A nanobody against archaeal elongation factor 1-beta

An arginine on a strand of the target stood out at this site, because all three binding loops of the starting nanobody met it. The target was elongation factor 1-beta from a Thermoproteota archaeon, possibly just one domain of it. The structures and binding effects described here were all computed, and none was measured.

Target sequence: MIGMARVLSLYRILVPPEVDLDAVKGAIPSALSEIGVQILEIEEAPLAFGVTAIRILLSAPEEEGVTDRIGEALSSIEGVSSVELERESRQG

Starting nanobody: QVQLVESGGGLVQAGGSLRLSCAASRRTLILADMAWFRQAPGKEREFVAKIDWMDGSTTYGDSVKGRFTISRDNAEYLVYLQMDSLKPEDTAVYYCAATYDDADGVSPGEYEYWGQGTQVTVSS

Computed backbone of the complex, before any changes:
């Protein structure tokens, strides 16, 4: 199907200092495996007080409810303290 | 992690031109606002130019408007600063910066990622 819209989404999750960051990063592909998204990039940056932000760039077909499912899946990863959709761009 | 690397600086005579480049190490930055700042010795960092992540609209500092042009190539993860009609007061270290935060984009504190800078020296 030529012309299906794609949506780029940038999510930010926060990981507290007592949580194993590598375990969280390793869980992201599994958490998202049922949703039909492509993980394009993962980046991390330390914040304050030992908290780390992980930004995840995703590509997905534009479908109803996909943003909610992604947010819920990321929120379900053990150790993740918050999930935020920072930016979203339709590619056409 | 995210890295920004500037290049293209050097020595140029007044009235000349230079083109600075900023290479981004991560694809996440195609969704980032990108900017150039500069800092002359003994002065605070000064806003030079910004390009919006969404629509590519541009903003310039008053001292460079009409002489400098910011642009970006998202396929190559590059940001450029074309500097024409250079003056000695343009002499500074030029920094590339990026942020995902929605802000007016003219203050250095609004930017999350910075390059190490490239020196531009304009001789009379």
């Amino acid at each position: 199907m030529i012309g299906m819209a794609r949506v780029l989404s940038l999510y930010r999750i926060l990981v507290p200092p007592e949580v194993d960051l590598d375990a969280v990063k390793g869980a992201i592909p599994s958490a998202l495996s049922e949703i039909g998204v492509q993980i394009l990039e993962i980046e991390e940056a330390p914040l304050a007080f030992g908290v780390t932000a992980i930004r995840i760039l995703l590509s997905a077909p534009e479908e109803e409810g996909v943003t909610d499912r992604i947010g819920e899946a990321l929120s379900s990863i053990e150790g993740v303290s918050s999930v935020e959709l920072e930016r979203e761009s339709r590619q056409g | 992690q995210v890295q920004l690397v500037e290049s293209g600086g050097g020595l140029v005579q007044a009235g000349g031109s230079l083109r600075l480049s900023c290479a981004a190490s991560r694809r996440t930055l195609i969704l980032a606002d990108m900017a150039w700042f500069r800092q002359a010795p003994g002065k605070e960092r000064e806003f030079v130019a910004k390009i919006d992540w969404m629509d590519g609209s541009t903003t310039y500092g008053d001292s460079v408007k009409g002489r400098f042009t910011i642009s970006r190539d998202n396929a190559e993860y590059l940001v450029y600063l074309q500097m024409d009609s250079l003056k000695p007061e343009d002499t500074a270290v030029y920094y590339c910066a990026a942020t995902y935060d929605d802000a007016d984009g003219v203050s250095p504190g609004e930017y999350e990622y910075w390059g190490q800078g490239t020196q531009v020296t304009v001789s009379s």

Numbering runs sequentially along each chain, without an antibody scheme. The arginine was the target's Arg87, on a sheet that also presented a hydrophobic patch (Leu8, Leu10, Leu57), acidic residues (Glu41, Glu43, Glu86, Glu88) and Arg55. The binder's CDR1 ran from the Glu41 side across the leucines to Arg87, its CDR2 lay by Arg87 and Glu88, and its CDR3 reached Arg55 and Arg87. Each step made swaps in the parent sequence, meaning the best design up to that point.

Step 1. Tyrosine 100 to lysine in the binder's CDR3: likely a far poorer binder than the parent sequence. Tyr100 had packed against the target's Leu10 and Arg55, with a backbone hydrogen bond to Arg87. The lysine variant could not be placed reliably and was dropped. Losing the broad ring probably mattered, and a positive charge near the target's arginines may have added to the cost.

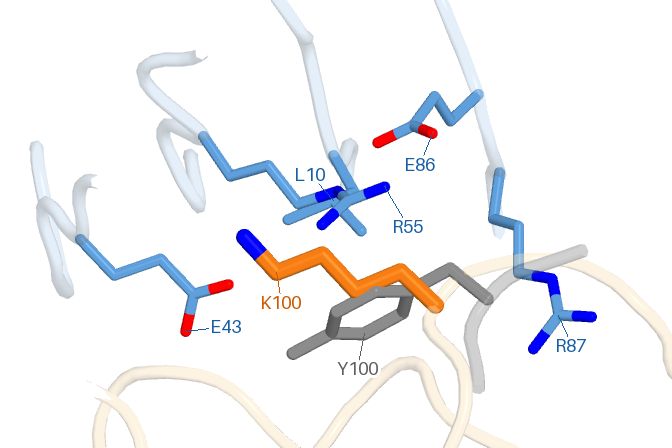
Tyrosine 100 to lysine, laid onto the parent's pose near Leu10, Arg55 and Arg87, with the old side chain gray, the new one orange and target residues blue. Here and below, any dashes link polar atoms that lie close in one sampled model; a bond that most other predictions lack is treated as absent in the text.

Step 2. When threonine 28 to isoleucine was applied to CDR1, predicted binding went up. Thr28 had touched the target's Leu10, Glu41 and Glu43, hydrogen bonding to the last. Ile28 lay against Leu10, Arg55 and Leu57, and its backbone bonded to Glu41. The binder's Gln1 and Arg26 picked up Glu43 as Tyr113 released it. A compact hydrophobic side chain apparently suited the leucine patch, and this became the parent sequence.

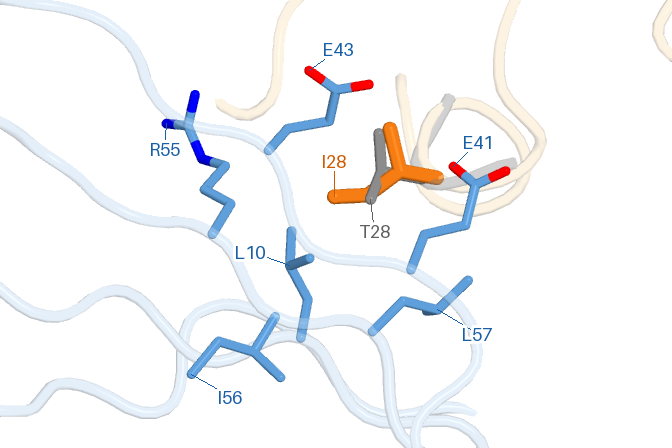
Threonine 28 to isoleucine among the target's Leu10, Glu41, Glu43, Arg55 and Leu57.

Step 3. The variant with arginine 26 to histidine, alanine 32 to aspartate and tyrosine 100 to glutamate was predicted to be a much weaker binder. No dependable pose emerged, and it was discarded. The swaps removed Arg26's salt bridges to the target's Glu41 and Glu43, charged a position that had only grazed Arg87, and took away the Tyr100 ring. Their separate costs were unknown.

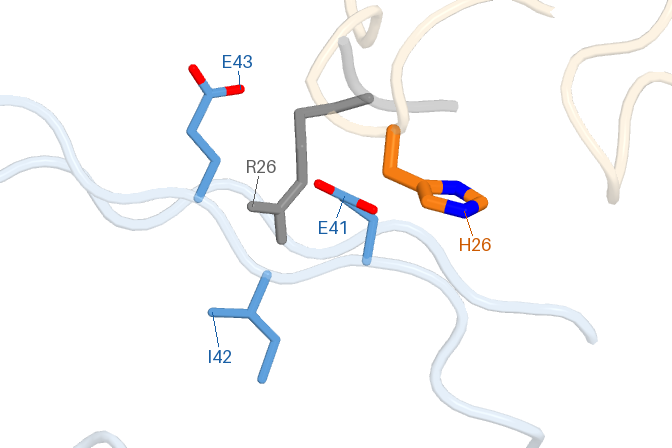
Arginine 26 to histidine beside the target's Glu41, Ile42 and Glu43.

Step 4. Aspartate 101 to threonine in CDR3: likely on par with the parent sequence, which was retained. Asp101 had made a backbone hydrogen bond to the target's Arg87, whereas Thr101 only brushed that residue. The negative charge here seemed dispensable.

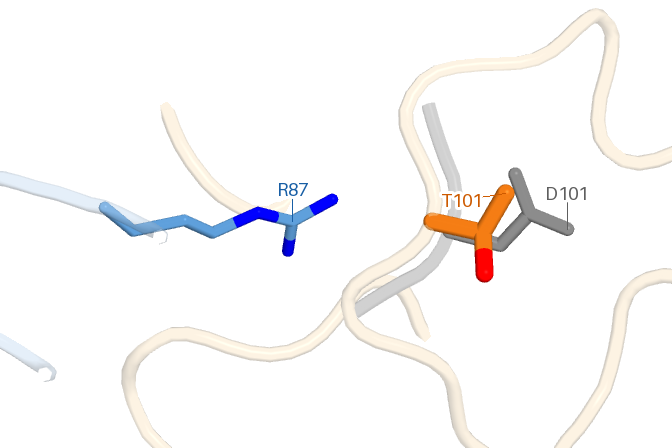
Aspartate 101 to threonine beside the target's Arg87.

Step 5. With valine 106 to glutamate applied to CDR3, computed binding stayed flat. Neither side chain made lasting contact with the target, which probably explains why the new charge was tolerated. The binder's Ile28 slipped off the target's Leu57 at no evident cost. The swap was not kept.

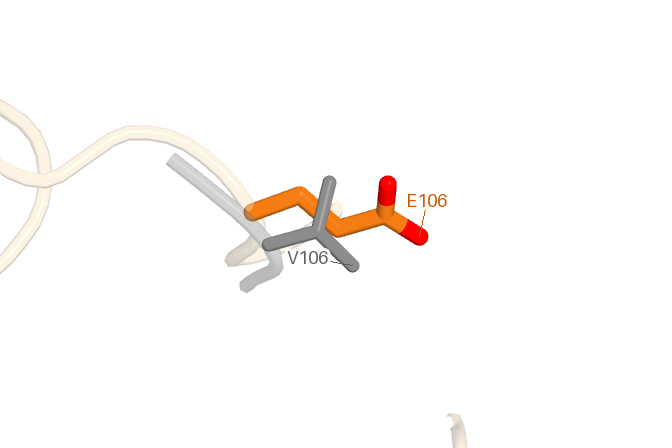
Valine 106 to glutamate, with no target residue close enough to draw.

Step 6. The tryptophan 53 to asparagine variant was no different from the parent sequence in predicted binding. In CDR2, Trp53 had rested on the target's Arg87 and Glu88, while Asn53 hardly reached Arg87. The binder's Leu31 gained the target's Ser9, and Gln1 lost its bond to Glu43. The large ring evidently offered little net benefit, but the parent sequence stayed.

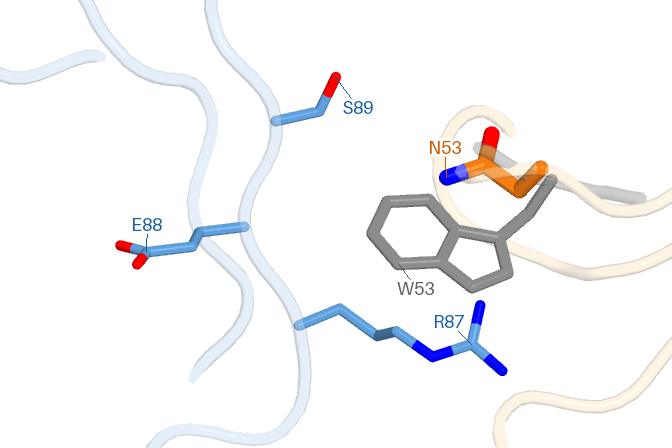
Tryptophan 53 to asparagine near the target's Arg87, Glu88 and Ser89.

Step 7. Tryptophan 53 to alanine, methionine 54 to arginine and aspartate 101 to threonine together: likely a better binder than the parent sequence. Ala53 and Thr101 just skimmed the target's Arg87. Met54 had made no stable contact, but the binder's new Arg54 lay against Arg87 despite their like charges, as flat guanidinium groups sometimes can. In CDR1, Ile30 gained the target's Leu57 as Ile28 left it, and Leu31 gained Ser9 and Leu10. CDR1 may have settled more snugly, though no single swap could be credited. All three were carried forward.

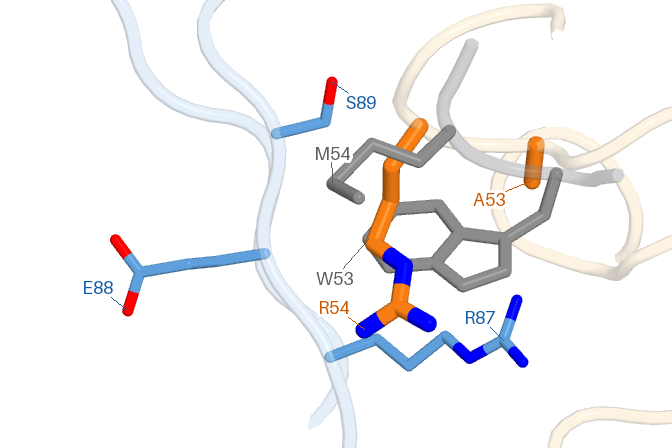
Tryptophan 53 to alanine and methionine 54 to arginine near the target's Arg87, Glu88 and Ser89.

Step 8. When isoleucine 28 to threonine, alanine 53 to tryptophan and arginine 54 to methionine were applied, predicted binding went down. These reversions restored Thr28's hydrogen bond to the target's Glu43 and Trp53's contacts with Arg87 and Glu88. However, position 28 left the target's Arg55, position 54 left Arg87, and Ile30 left Leu57. The decline agreed with steps 2 and 7, and the parent sequence stood.

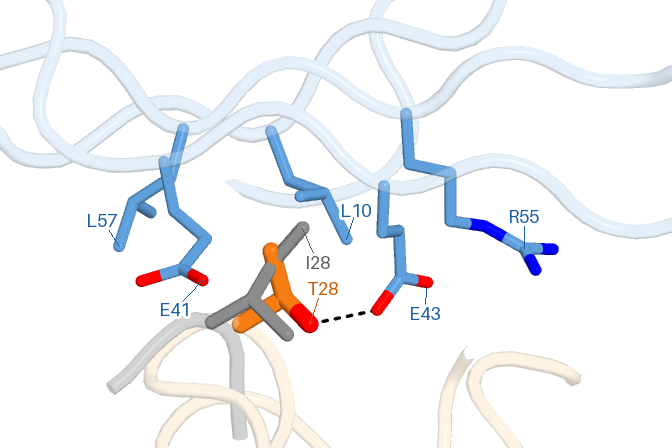
Isoleucine 28 to threonine among the target's Leu10, Glu41, Glu43, Arg55 and Leu57.

Step 9. The variant with isoleucine 30 to proline, aspartate 33 to tyrosine and aspartate 102 to tyrosine was modelled as a far weaker binder. It had no trustworthy pose and was set aside. Ile30 had covered the target's Leu8 and Leu57, and both aspartates had formed salt bridges with Arg87. Losing that charge pairing or constraining CDR1 with proline could each have been responsible.

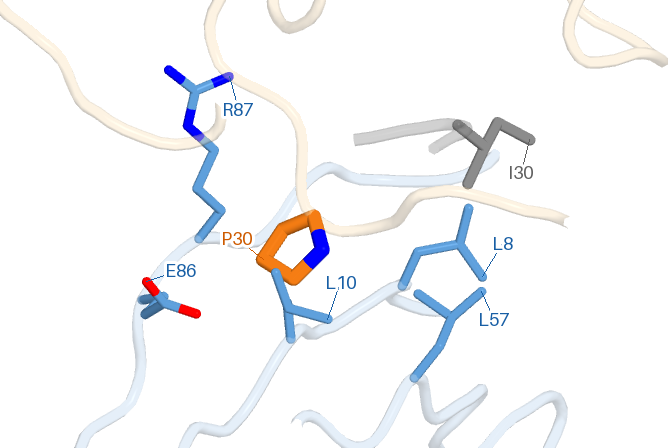
Isoleucine 30 to proline, laid onto the parent's pose near the target's Leu8, Leu10 and Leu57.

Step 10. Leucine 31 to phenylalanine in CDR1: likely a much poorer binder than the parent sequence. Leu31 had nestled among the target's Leu8, Ser9, Leu10, Leu57 and Arg87, with its backbone bonded to Arg87. Phenylalanine left the binding position uncertain and was rejected. Both residues are hydrophobic, so the larger, rigid ring probably did not fit this enclosed spot.

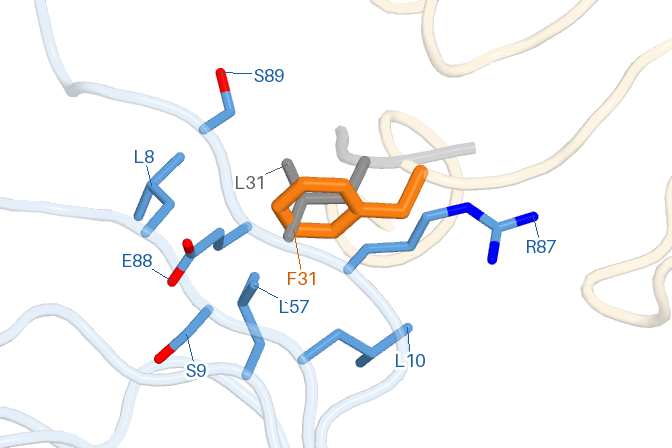
Leucine 31 to phenylalanine among the target's Leu8, Ser9, Leu10, Leu57 and Arg87.

Step 11. With arginine 26 to asparagine, arginine 27 to phenylalanine and alanine 32 to valine applied to CDR1, expected binding fell sharply. No convincing complex formed, and the swaps were dropped. Arg26 had paired with the target's Glu41 and Glu43, and Arg27 had hydrogen bonded to Leu40 and Glu41. Removing positive charge from this acidic edge was a plausible cause, although extra bulk at 32, near Arg87, could not be excluded.

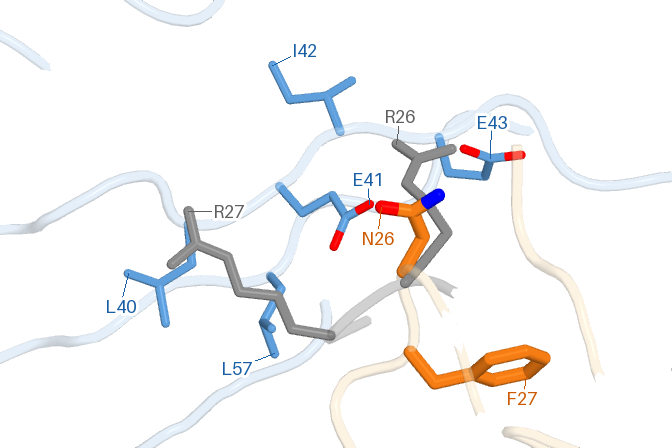
Arginine 26 to asparagine and arginine 27 to phenylalanine, laid onto the parent's pose beside the target's Leu40, Glu41 and Glu43.

Step 12. The isoleucine 30 to tyrosine variant was predicted to be a weaker binder and was not kept. Ile30 had spanned the target's Leu8 and Leu57, but Tyr30 met only Leu57, and the binder's neighbouring Leu31 lost Leu10. The ring seemed to disturb the fit of CDR1 on the leucine patch.

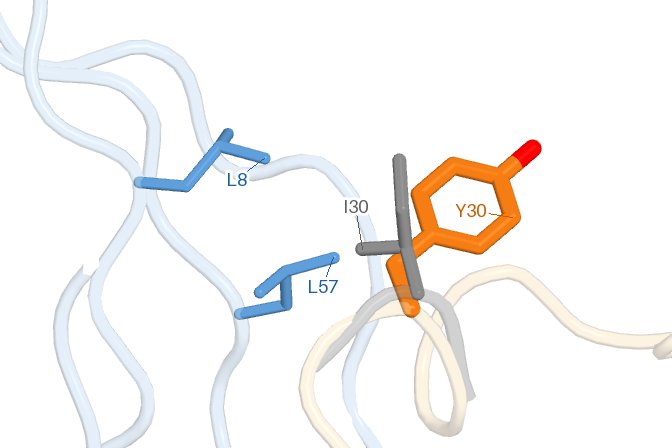
Isoleucine 30 to tyrosine beside the target's Leu8 and Leu57.

Step 13. Isoleucine 28 to tyrosine in the binder: likely a far poorer binder than the parent sequence, which remained in place. Tyr28 kept the target's Leu10 and Glu41, added Leu57 and hydrogen bonded to Glu43. It gave up Arg55, however, and the binder's Ile30 came off Leu57. Crowding by the ring may have outweighed the new contacts.

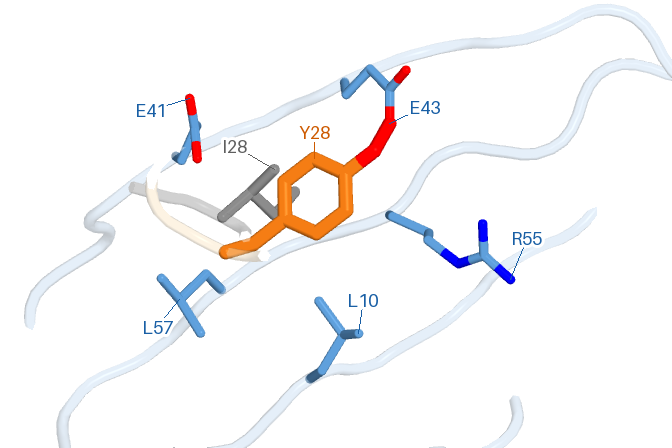
Isoleucine 28 to tyrosine among the target's Leu10, Glu41, Glu43, Arg55 and Leu57.

Step 14. When arginine 26 to lysine, tyrosine 100 to leucine and tyrosine 113 to phenylalanine were applied, computed binding dropped steeply. Lys26 kept the salt bridge to the target's Glu43 but not to Glu41. Leu100 retained the tyrosine's partners, while Phe113, lacking a hydroxyl, lost the hydrogen bond to the target's Arg55. The binder's Ile28, Ile30 and Arg54 each shed packing too. Blame could not be divided among these conservative-looking swaps, and none was adopted.

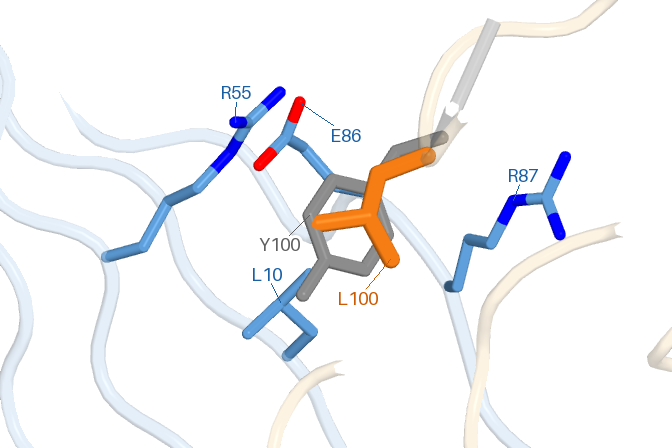
Tyrosine 100 to leucine near the target's Leu10, Arg55, Glu86 and Arg87.

Step 15. The variant with arginine 26 to tyrosine, arginine 27 to lysine and aspartate 33 to glycine was expected to be a much weaker binder. Its placement was unresolved, and it was discarded. The swaps changed both arginines facing the target's Leu40, Glu41 and Glu43 and removed Asp33's salt bridge to Arg87, so CDR1 may have lost its anchoring at both ends.

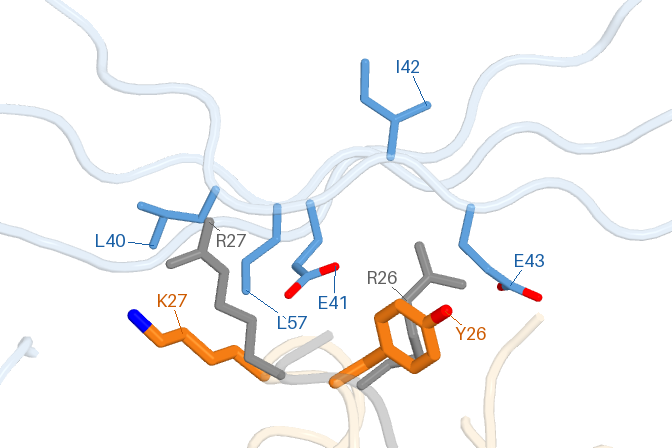
Arginine 26 to tyrosine and arginine 27 to lysine beside the target's Leu40, Glu41 and Glu43.

Step 16. Tyrosine 113 to aspartate in CDR3: likely a far poorer binder than the parent sequence. Tyr113 had hydrogen bonded to the target's Arg55. Aspartate carried the complementary charge but held no contact, presumably because it was too short. As with Phe113 in step 14, the bond vanished, and the tyrosine was retained.

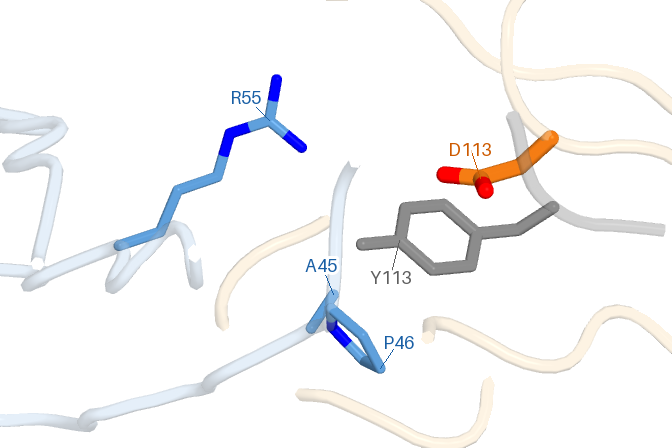
Tyrosine 113 to aspartate near the target's Ala45, Pro46 and Arg55.

Step 17. With glycine 105 to tyrosine applied to CDR3, predicted binding went up, and the variant became the parent sequence. Neither residue touched the target consistently. The binder's Ile28 gained the target's Glu43, but that had also happened in poorer variants, so the contacts did not explain the gain. Replacing a flexible glycine may have steadied the loop.

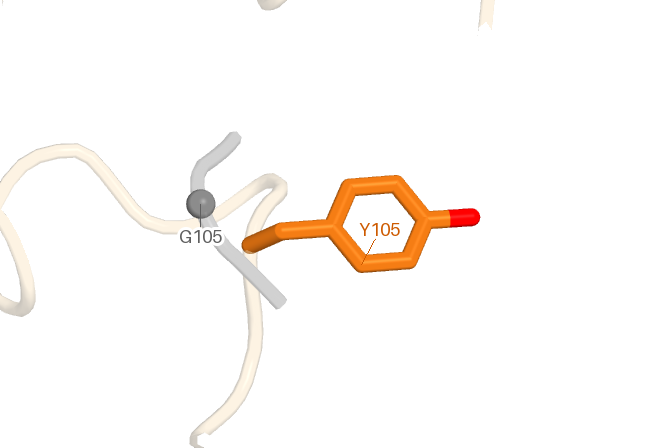
Glycine 105 to tyrosine, with no target residue close enough to draw.

Step 18. The isoleucine 28 to tyrosine variant of this new parent sequence was predicted to be a far weaker binder and was rejected. Tyr28 touched the same target residues as Ile28: Leu10, Glu41, Glu43, Arg55 and Leu57. Elsewhere, the binder's Val2 left Glu43 and Arg27 gained packing on Glu41. Such small changes did not account for the drop, but together with step 13 the result suggested that the ring was too bulky.

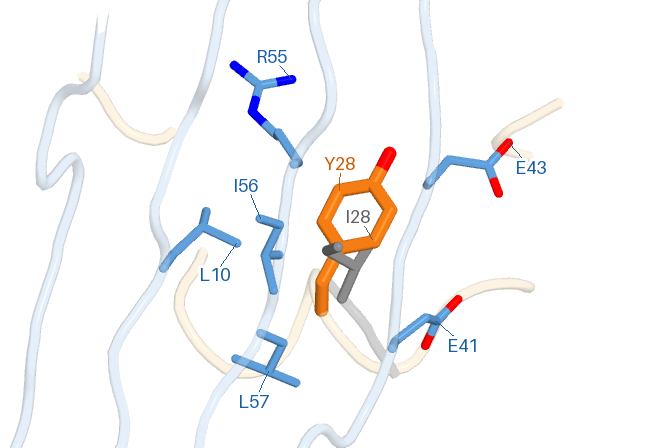
Isoleucine 28 to tyrosine among the target's Leu10, Glu41, Glu43, Arg55 and Leu57.

The best design overall came from step 17 and differed from the start by Ile28, Ala53, Arg54, Thr101 and Tyr105. It was predicted to bind far better than the starting nanobody, with a confidently modelled interface.

Final nanobody: QVQLVESGGGLVQAGGSLRLSCAASRRILILADMAWFRQAPGKEREFVAKIDARDGSTTYGDSVKGRFTISRDNAEYLVYLQMDSLKPEDTAVYYCAATYTDADYVSPGEYEYWGQGTQVTVSS

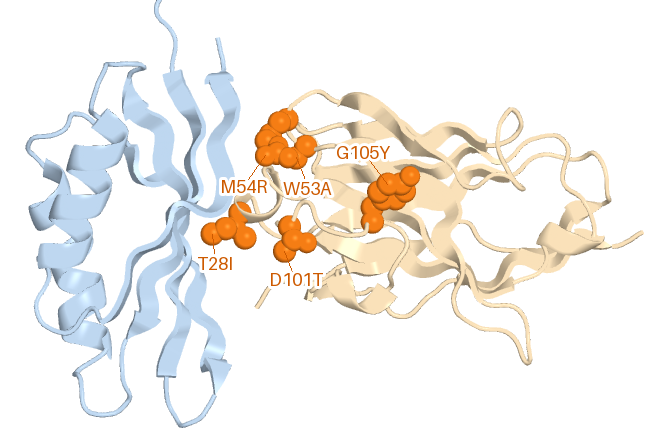
The whole final complex, with the target pale blue, the binder pale orange and side chains that differ from the start as orange spheres.

For this target, the predictions favored branched aliphatic side chains over the Leu8, Leu10 and Leu57 patch: the binder's Ile28, Ile30 and Leu31. Around that core they favored keeping the binder's Arg26 and Arg27 at the acidic Glu41 and Glu43 edge, Asp33 and Asp102 against Arg87, Tyr100 across Leu10 and Arg55, and Tyr113 with Glu112 at Arg55. Support was strongest for the tyrosines, since the arginines and aspartates were changed only in combinations and Glu112 never was.

Binder positions 53, 101 and 106 were permissive. Ala53 with Arg54 and Thr101 was favored as a set, and Tyr105 helped without a steady target contact. The predictions argued against aromatic rings at 28, 30 or 31, lysine at 100, a short acid at 113, and stripping away the charges that faced the target's glutamates and Arg87.